# Substitutions at a Helical Interface: A Minibinder Against an ArsR/SmtB Family Transcription Factor from *Kocuria*

Target, ArsR/SmtB family transcription factor: MSTATLTHTSALSRLGHALSDDARTRILLALREAPARPSELAGALGVSKQVMSNQLACLRGCGLVTATAEGRNVWYVLAEPRLGQALGDLLELTLTLDPDCCSAEGCTCT

Starting minibinder: PSPRERFLERLRERAVERARESAEEALESGDLDRESFEELMELLENVGGDVDIAREALAIAREQAKKSGLSRKMKKIIVALIELVEVIEMMNQ

This is the structural model for those sequences.
């Protein structure tokens, strides 16, 4: 009966939930541009080291970023270059989004 | 420079590079006219950490898109320029 919904629907929903947080979204967008250490991301985004550690753990657990050790440094990158391309495509789509999307009566997407 | 400053400088450099590459592609396809292309290249060469220069570049790209349509190539330019403005704003905080 429910054979298809756990693959595509749930996968896209989980990605959407990962993207619904401003800090996680900014981390992913920054990693498109360059690899980064947690301290660099925290400093740039104005969040504590604890918040950054938690957000990176979430993104790593979701398979959206990977960590590579280099001496005492840990470098984060997007899990795949294709994710960076997909984020760029989404940004292009946002240029045509209706700015009143979440203002509609009955909308709960805030 | 601090680690934060070095990281933001890398982000700024990448955004400039992306904007330049996208503008070159748009010129080749005819989506961006030569006059606007040359203005964009001059502004990007001189942008440094000046948010007003970045905003002027974004305005030029938006004006071109109004004239010629918001093609995929023009969207790439605009996205890169928005990123550039945002990074420079973070650098100035």
């Amino acid at each position: 009966m429910s054979t298809a919904t756990l693959t595509h629907t749930s996968a896209l929903s989980r990605l959407g939930h990962a993207l619904s947080d401003d800090a996680r979204t900014r981390i992913l967008l920054a990693l498109r541009e360059a690899p980064a250490r947690p301290s660099e991301l925290a400093g740039a985004l104005g969040v504590s080291k604890q918040v950054m550690s938690n957000q990176l753990a979430c993104l790593r657990g979701c398979g959206l970023v990977t960590a590579t050790a280099e001496g005492r440094n840990v470098w984060y990158v997007l899990a795949e270059p294709r994710l960076g391309q997909a984020l760029g495509d989404l940004l292009e789509l946002t240029l045509t989004l209706d700015p009143d999307c979440c203002s509609a009566e009955g909308c709960t997407c805030t | 420079p601090s680690p934060r400053e070095r990281f933001l400088e890398r982000l700024r450099e990448r955004a400039v590079e992306r904007a330049r590459e996208s503008a070159e592609e748009a010129l080749e396809s005819g989506d961006l006219d030569r006059e606007s292309f040359e203005e964009l290249m001059e502004l990007l060469e001189n942008v440094g950490g000046d948010v007003d220069i970045a905003r002027e570049a974004l305005a030029i790209a938006r004006e071109q898109a109004k004239k010629s349509g918001l093609s995929r190539k023009m969207k790439k330019i605009i996205v890169a320029l928005i990123e550039l403005v945002e990074v420079i704003e973070m650098m100035n905080q």

Every structure and every effect described here was computed from modelled interfaces; none was measured by experiment.

## 1. R4K and E83D

R4K and E83D, compared with the parent sequence (the best design so far, here the starting one), were together predicted to enhance affinity for the target, and both were carried forward. In the parent, Arg4 on the binder's first helix hydrogen-bonded to the backbone of target Gly43 and lay against Gly43 and Ala44. Lys4 kept the packing but not the hydrogen bond. On the binder's fourth helix, Asp83 preserved the contacts of Glu83: a salt bridge with target Arg32 and an unfavorable closeness to target Glu33. These contacts do not explain the gain, nor can it be assigned to either substitution.

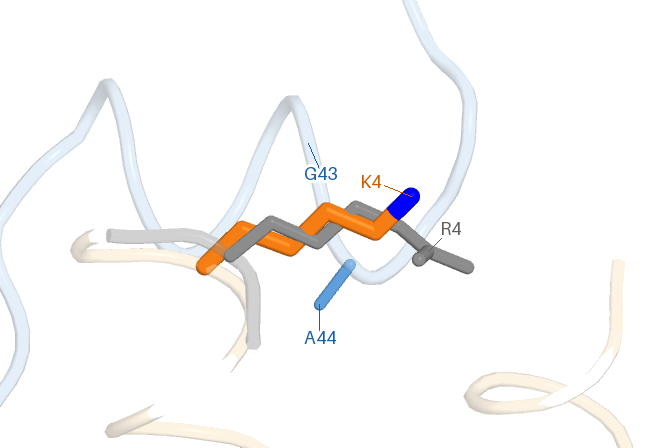
Close-up of R4K, with the old side chain in gray, the new one in orange, and target residues Gly43 and Ala44 in blue. Dashes in these pictures mark polar contacts in a single prediction; some don't hold up in repeat predictions, and the text doesn't count them.

## 2. R14H and K75N

In the model, R14H and K75N together rendered the binder far less sticky toward the target, so the parent sequence was retained. Arg14, on the binder's first helix, had hydrogen-bonded to the backbone of target Glu33 and packed against that residue. Lys75, on the fourth helix, had lain against target Glu92 and Leu95. The candidate gave no reliable placement on the target, so its new contacts cannot be read. Both substitutions removed a basic side chain from beside a target glutamate, which may have contributed, but the pair does not show which mattered more.

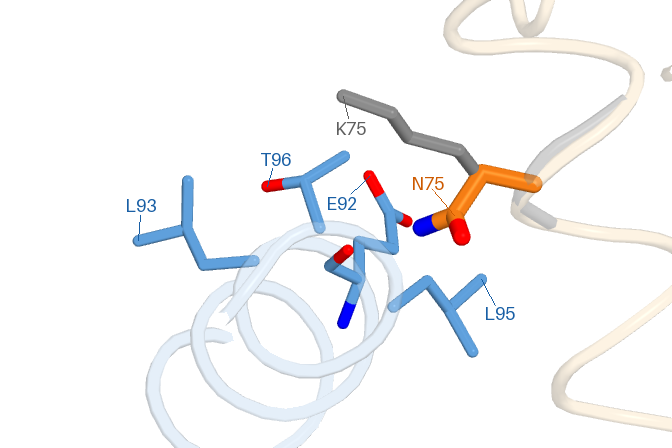
Close-up of K75N, laid onto the earlier design's pose, with target residues Glu92, Leu93, Leu95 and Thr96.

## 3. V79M

The predicted effect of V79M on binding was strongly unfavorable, and the substitution was not kept. Val79 sat on the binder's fourth helix, where it packed against target Leu91, Glu92 and Leu95. With methionine there, the modelling did not yield a trustworthy complex, so the fate of those contacts is unknown. Both side chains are apolar, so loss of hydrophobic character is an unlikely cause. Methionine is longer and more flexible, and this site may have tolerated the change in size poorly.

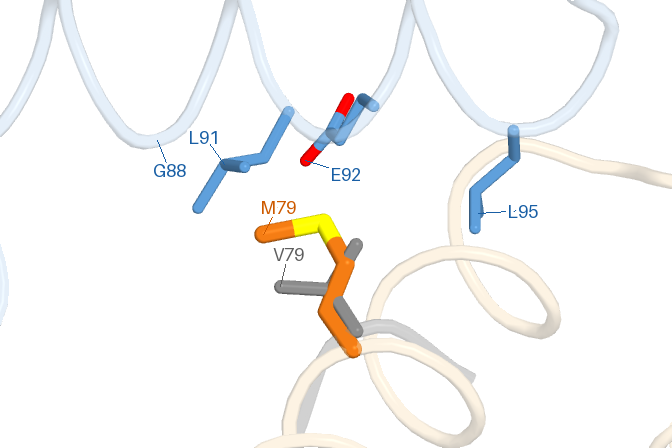
Close-up of V79M, with target residues Gly88, Leu91, Glu92 and Leu95.

## 4. R72H and Q93I

The predicted affinity of the variant carrying R72H and Q93I, set against the parent sequence, came out about even, and neither substitution was adopted. Arg72, on the binder's fourth helix, had formed salt bridges with target Asp89 and Glu92 and packed against Glu92. His72 retained only a hydrogen bond to Glu92. At the binder's C-terminal end, neither Gln93 nor Ile93 made steady contact with the target. The near-neutral result was therefore not explained by the contacts, which had become fewer. An offsetting effect of Q93I cannot be excluded.

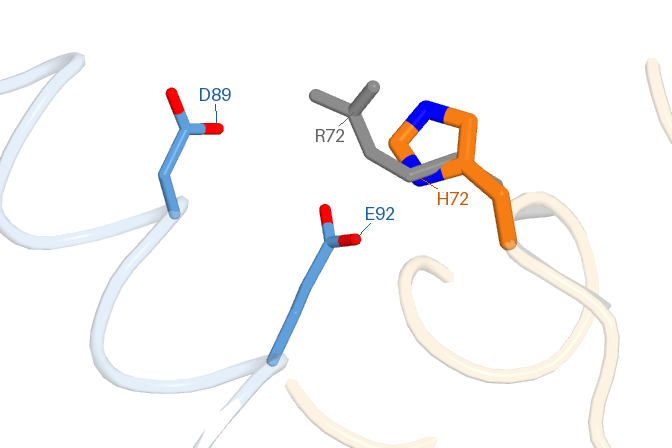
Close-up of R72H, with target residues Asp89 and Glu92.

## 5. R14Y and R18S

R14Y and R18S, compared with the parent sequence, were together predicted to reduce affinity for the target greatly, and the parent stood unchanged. Both positions lay on the binder's first helix and both faced target Glu33. Arg14 hydrogen-bonded to its backbone and packed against it, while Arg18 formed a salt bridge with it despite lying near the like-charged target Arg32. The candidate had no dependable modelled pose. Tyrosine and serine are both uncharged, so a likely contribution was the loss of positive charge facing Glu33, though the two effects cannot be separated.

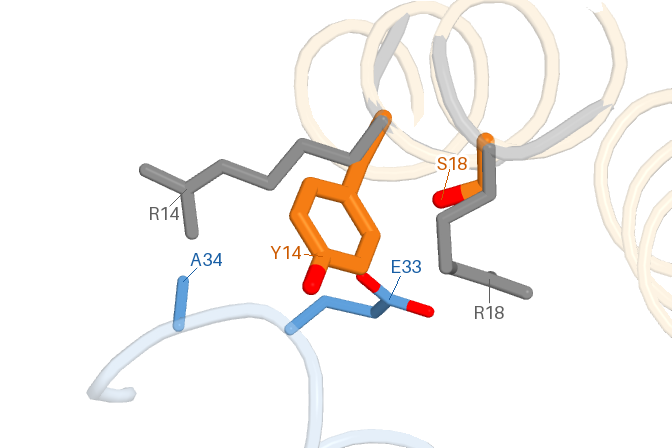
Close-up of R14Y and R18S, laid onto the earlier design's pose, with target residues Glu33 and Ala34.

## 6. E9N and R10V

In the model, E9N and R10V together rendered the binder stickier toward the target, and both entered the parent sequence. Neither residue, on the binder's first helix, was a major contact. Position 9 had no steady contact before or after, and Arg10 only grazed target Ala34 and Pro35, with Val10 still touching Ala34 lightly. The clearer changes were nearby: binder Pro3 now packed against target Glu40, and binder Arg6 formed a salt bridge with it, while binder Phe7 lost its contact with target Ala44. The new salt bridge may have helped, but how these substitutions produced it is not evident.

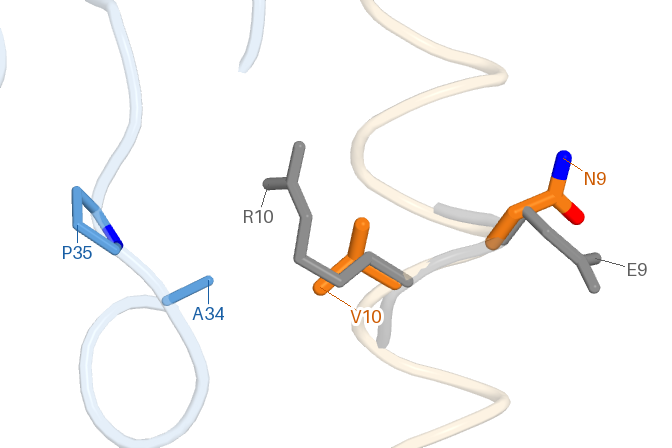
Close-up of E9N and R10V, with target residues Ala34 and Pro35.

## 7. D83L

The predicted effect of D83L on binding was favorable, and leucine was carried forward. Asp83, on the binder's fourth helix, had been in a mixed setting, forming a salt bridge with target Arg32 while lying close to the like-charged target Glu33. Leu83 gave up the salt bridge and instead packed against Glu33. Because this substitution was made alone, the predicted gain belongs to it. A plausible reason is that removing the repulsion between two acids outweighed the loss of one salt bridge.

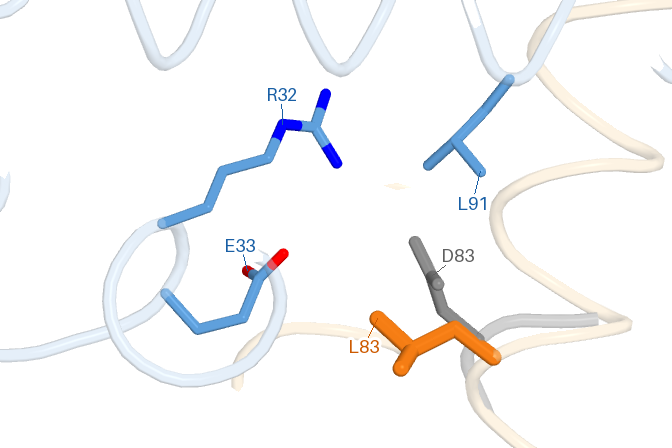
Close-up of D83L, with target residues Arg32, Glu33 and Leu91.

## 8. R14H

The predicted affinity of the R14H variant, set against the parent sequence, came out far behind, and Arg14 was retained. In the current parent, this first-helix residue of the binder not only hydrogen-bonded to the backbone of target Glu33 and packed against it, but also formed a salt bridge with it. No confident arrangement of the histidine variant emerged. Tested here without a companion, R14H was costly by itself. Histidine is smaller than arginine and often uncharged near neutral pH, which probably makes it a weaker partner for Glu33.

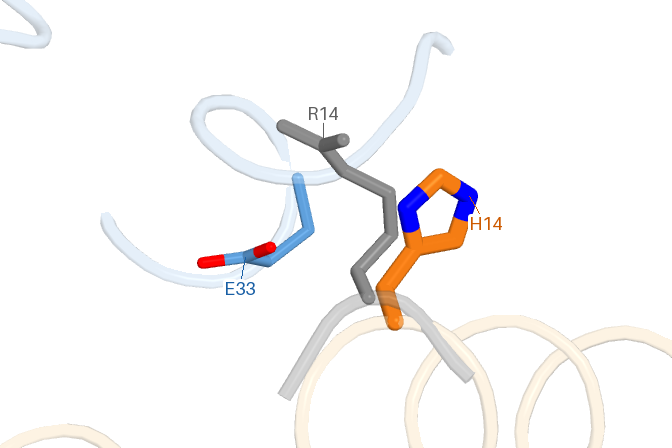
Close-up of R14H, with target residue Glu33.

## 9. K75R and L83E

K75R and L83E, compared with the parent sequence, were together predicted to reduce affinity for the target greatly, and neither was kept. On the binder's fourth helix, Arg75 preserved the packing of Lys75 against target Glu92 and Leu95. Glu83 replaced the packing of Leu83 on target Glu33 with a salt bridge to target Arg32, and again placed an acid near Glu33. Binder Leu70 and Lys76 gained contacts with target Leu95 and Glu92, respectively. Renewed repulsion at Glu33 is a reasonable suspect, in keeping with the D83L result, but a cost from K75R was not ruled out.

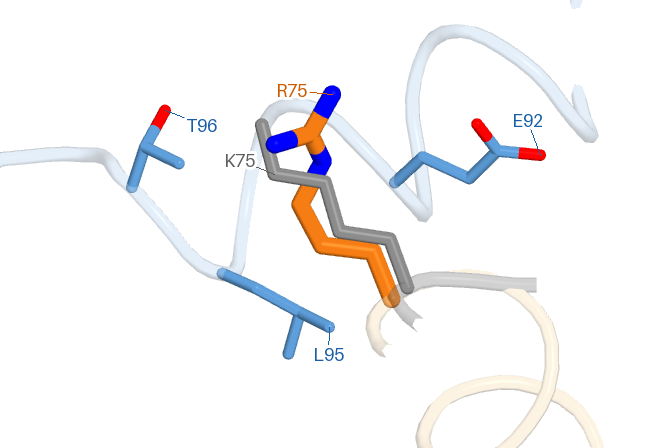
Close-up of K75R, with target residues Glu92, Leu95 and Thr96.

## 10. L11M and V79M

In the model, L11M and V79M together rendered the binder far less sticky toward the target, and the parent sequence was left as it was. Yet the listed contacts did not change. On the binder's first helix, Met11 packed against target Ala30 and Glu33, as Leu11 had. On its fourth helix, Met79 met target Leu91, Glu92 and Leu95, as Val79 had. The contacts therefore leave the loss unexplained. V79M had been strongly unfavorable alone, so it may account for much of the result, while the contribution of L11M remains unknown.

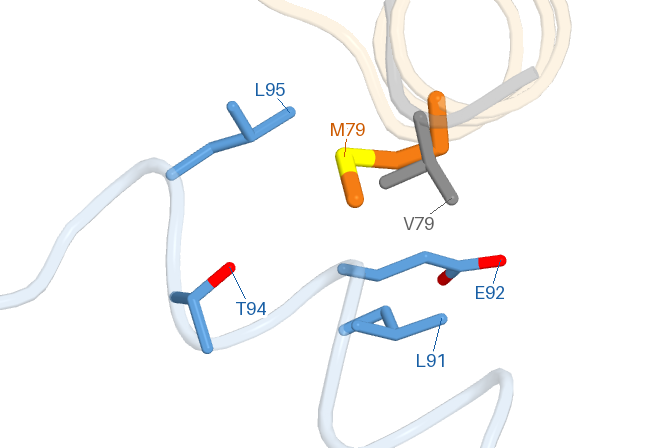
Close-up of V79M, with target residues Leu91, Glu92, Thr94 and Leu95.

## 11. K75I and M90V

The predicted effect of K75I and M90V together on binding was strongly unfavorable, and both were set aside. Ile75, on the binder's fourth helix, still packed against target Glu92 and Leu95, but it lacked the positive charge of Lys75. Farther along that helix, Met90 had lightly touched target Arg26, Ala44 and Leu45; the smaller Val90 reached only Ala44. Binder Lys76 gained packing on Glu92, while binder Leu83 lost its contact with target Glu33. Losing a charge beside acidic Glu92 may have hurt, but the pair does not isolate that effect.

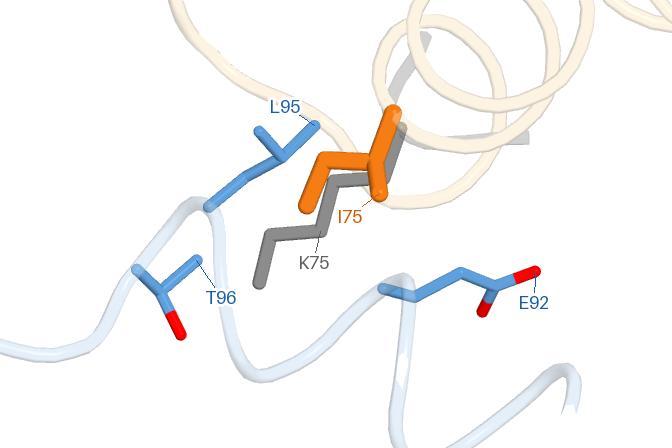
Close-up of K75I, with target residues Glu92, Leu95 and Thr96.

## 12. R18T

The predicted affinity of the R18T variant, set against the parent sequence, came out far behind, so Arg18 remained. This residue of the binder's first helix had packed against target Glu33 and formed a salt bridge with it, although target Arg32 lay nearby with the same charge. Thr18 made no steady contact with the target, and binder Leu83 also lost its packing on Glu33. Threonine is short and uncharged, so it could not replace the ionic contact, the likeliest reason for the loss.

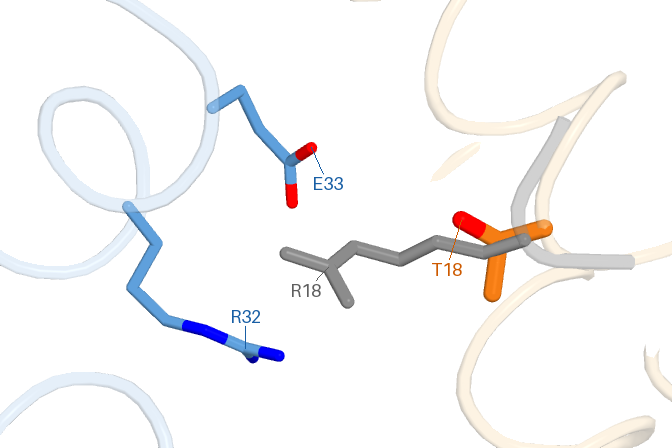
Close-up of R18T, with target residues Arg32 and Glu33.

## 13. P3Q and R18K

P3Q and R18K, compared with the parent sequence, were together predicted to reduce affinity for the target, and neither was adopted. Near the start of the binder's first helix, Pro3 had lightly touched target Arg37 and Glu40, whereas Gln3 hydrogen-bonded to target Ser39. Lys18 retained the charge of Arg18 and its listed contacts: the salt bridge and packing with target Glu33, and the closeness to target Arg32. The contacts thus offer no clear reason for the decline, and either substitution could have been responsible.

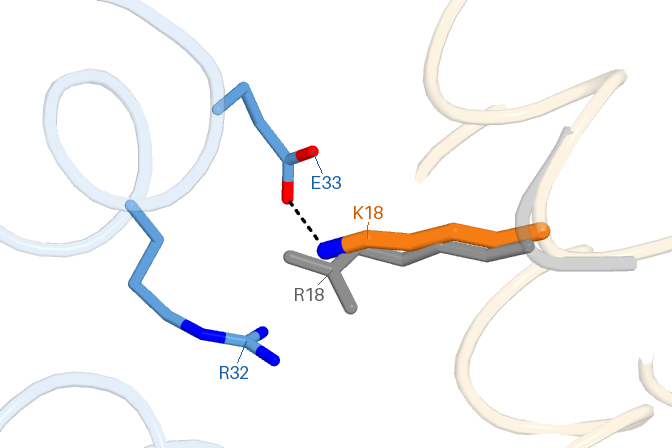
Close-up of R18K, with target residues Arg32 and Glu33.

## 14. L11R and K76N

In the model, L11R and K76N together rendered the binder far less sticky toward the target, and the parent sequence was retained. Leu11, on the binder's first helix, had packed against target Ala30 and Glu33, while Lys76, on the fourth, had only skimmed target Glu92. The candidate could not be placed with confidence, so no replacement contacts can be described. Arginine is larger than leucine and charged, and may have suited the surface beside Ala30 poorly, but K76N was not tested separately.

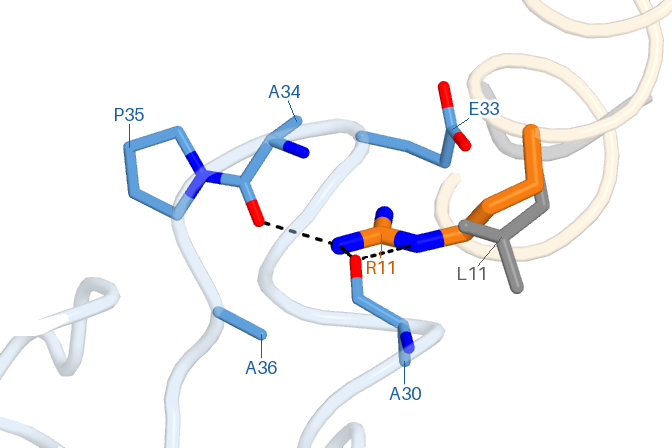
Close-up of L11R, with target residues Ala30, Glu33, Ala34, Pro35 and Ala36.

## 15. K4R and F7L

The predicted effect of K4R and F7L together on binding was favorable, and both were carried forward. On the binder's first helix, Arg4 regained the hydrogen bond to the backbone of target Gly43 and kept its packing there. Leu7 gave up the contacts of Phe7 with target Ala30 and Ala34, held those with Ala36, Glu40 and Leu41, and added Ala44. Binder Leu83 no longer packed against target Glu33. The regained hydrogen bond may have helped, but the share due to each substitution is unresolved.

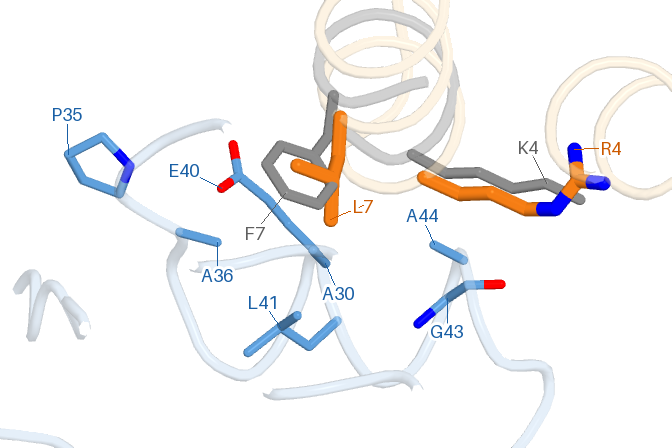
Close-up of K4R and F7L, with target residues Ala30, Pro35, Ala36, Glu40, Leu41, Gly43 and Ala44.

## 16. R6K and R72L

The predicted affinity of the variant carrying R6K and R72L, set against the parent sequence, came out far behind, and neither substitution was kept. Arg6, on the binder's first helix, had formed a salt bridge with target Glu40 while lying near the like-charged target Arg37; Lys6 made no steady contact. Arg72, on the fourth helix, had formed salt bridges with target Asp89 and Glu92, but Leu72 only brushed Glu92. Binder Arg4 gained packing on target Ala44, and binder Lys76 a salt bridge with Glu92. Loss of ionic contacts at both sites probably contributed, in unknown proportions.

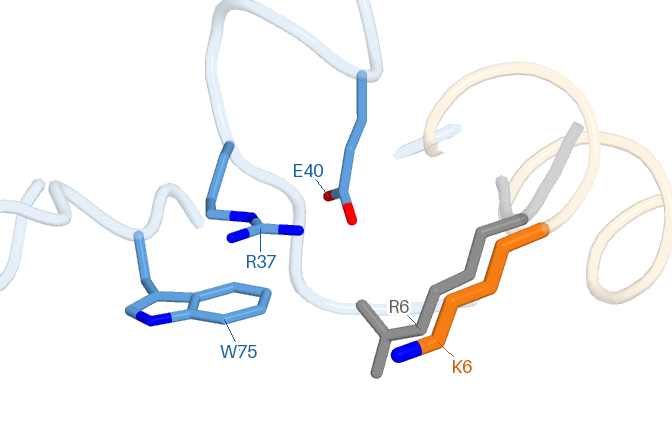
Close-up of R6K, with target residues Arg37, Glu40 and Trp75.

## The final sequence

The best design overall was the parent sequence left after K4R and F7L. It differed from the starting design by F7L, E9N, R10V and E83L, position 4 having returned to arginine, and its predicted affinity was far better than that of the start.

Final minibinder: PSPRERLLNVLRERAVERARESAEEALESGDLDRESFEELMELLENVGGDVDIAREALAIAREQAKKSGLSRKMKKIIVALILLVEVIEMMNQ

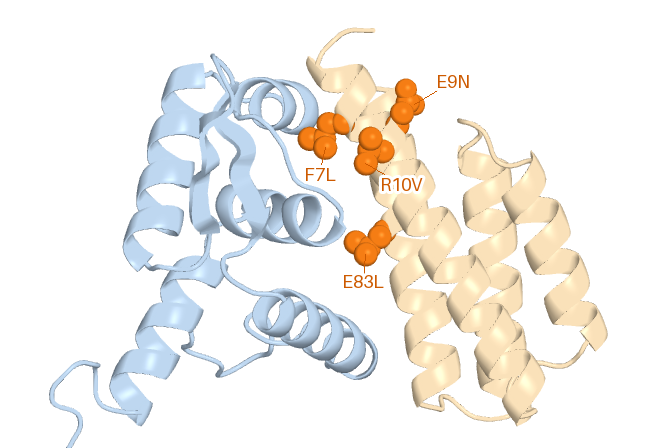
The whole final complex, with the target in pale blue, the binder in pale orange, and the side chains that differ from the start as orange spheres.

## What this target wants from a binder

The predictions favor a binder whose first helix presents arginines to the target's acidic residues. The firmest case is position 14, where arginine engaged target Glu33 and histidine alone was strongly unfavorable. Position 18 also favored a basic residue facing Glu33: threonine alone was costly, while lysine appeared only in a weaker pair and remains unsettled. Arg6 paired with target Glu40, but its replacement was tested only alongside R72L.

On the fourth helix, the predictions favor valine at position 79, against target Leu91, Glu92 and Leu95; methionine was strongly unfavorable even alone. Leucine at position 83 was preferred to aspartate, which suggests avoiding an acid beside Glu33. Lys75 and Arg72 suit the acidic surface around Glu92 and Asp89, although no replacement was tested alone, and histidine at position 72 was nearly neutral in its pair.

Small or apolar target residues call for compact packing. Leu7 served well beside Ala36, Leu41 and Ala44, and Leu11 beside Ala30, though both were examined only in pairs. Position 4 accepted either lysine or arginine in favorable pairs. Above all, the predictions advise against giving up positive charge opposite Glu33, and against assuming that preserved contacts guarantee preserved affinity.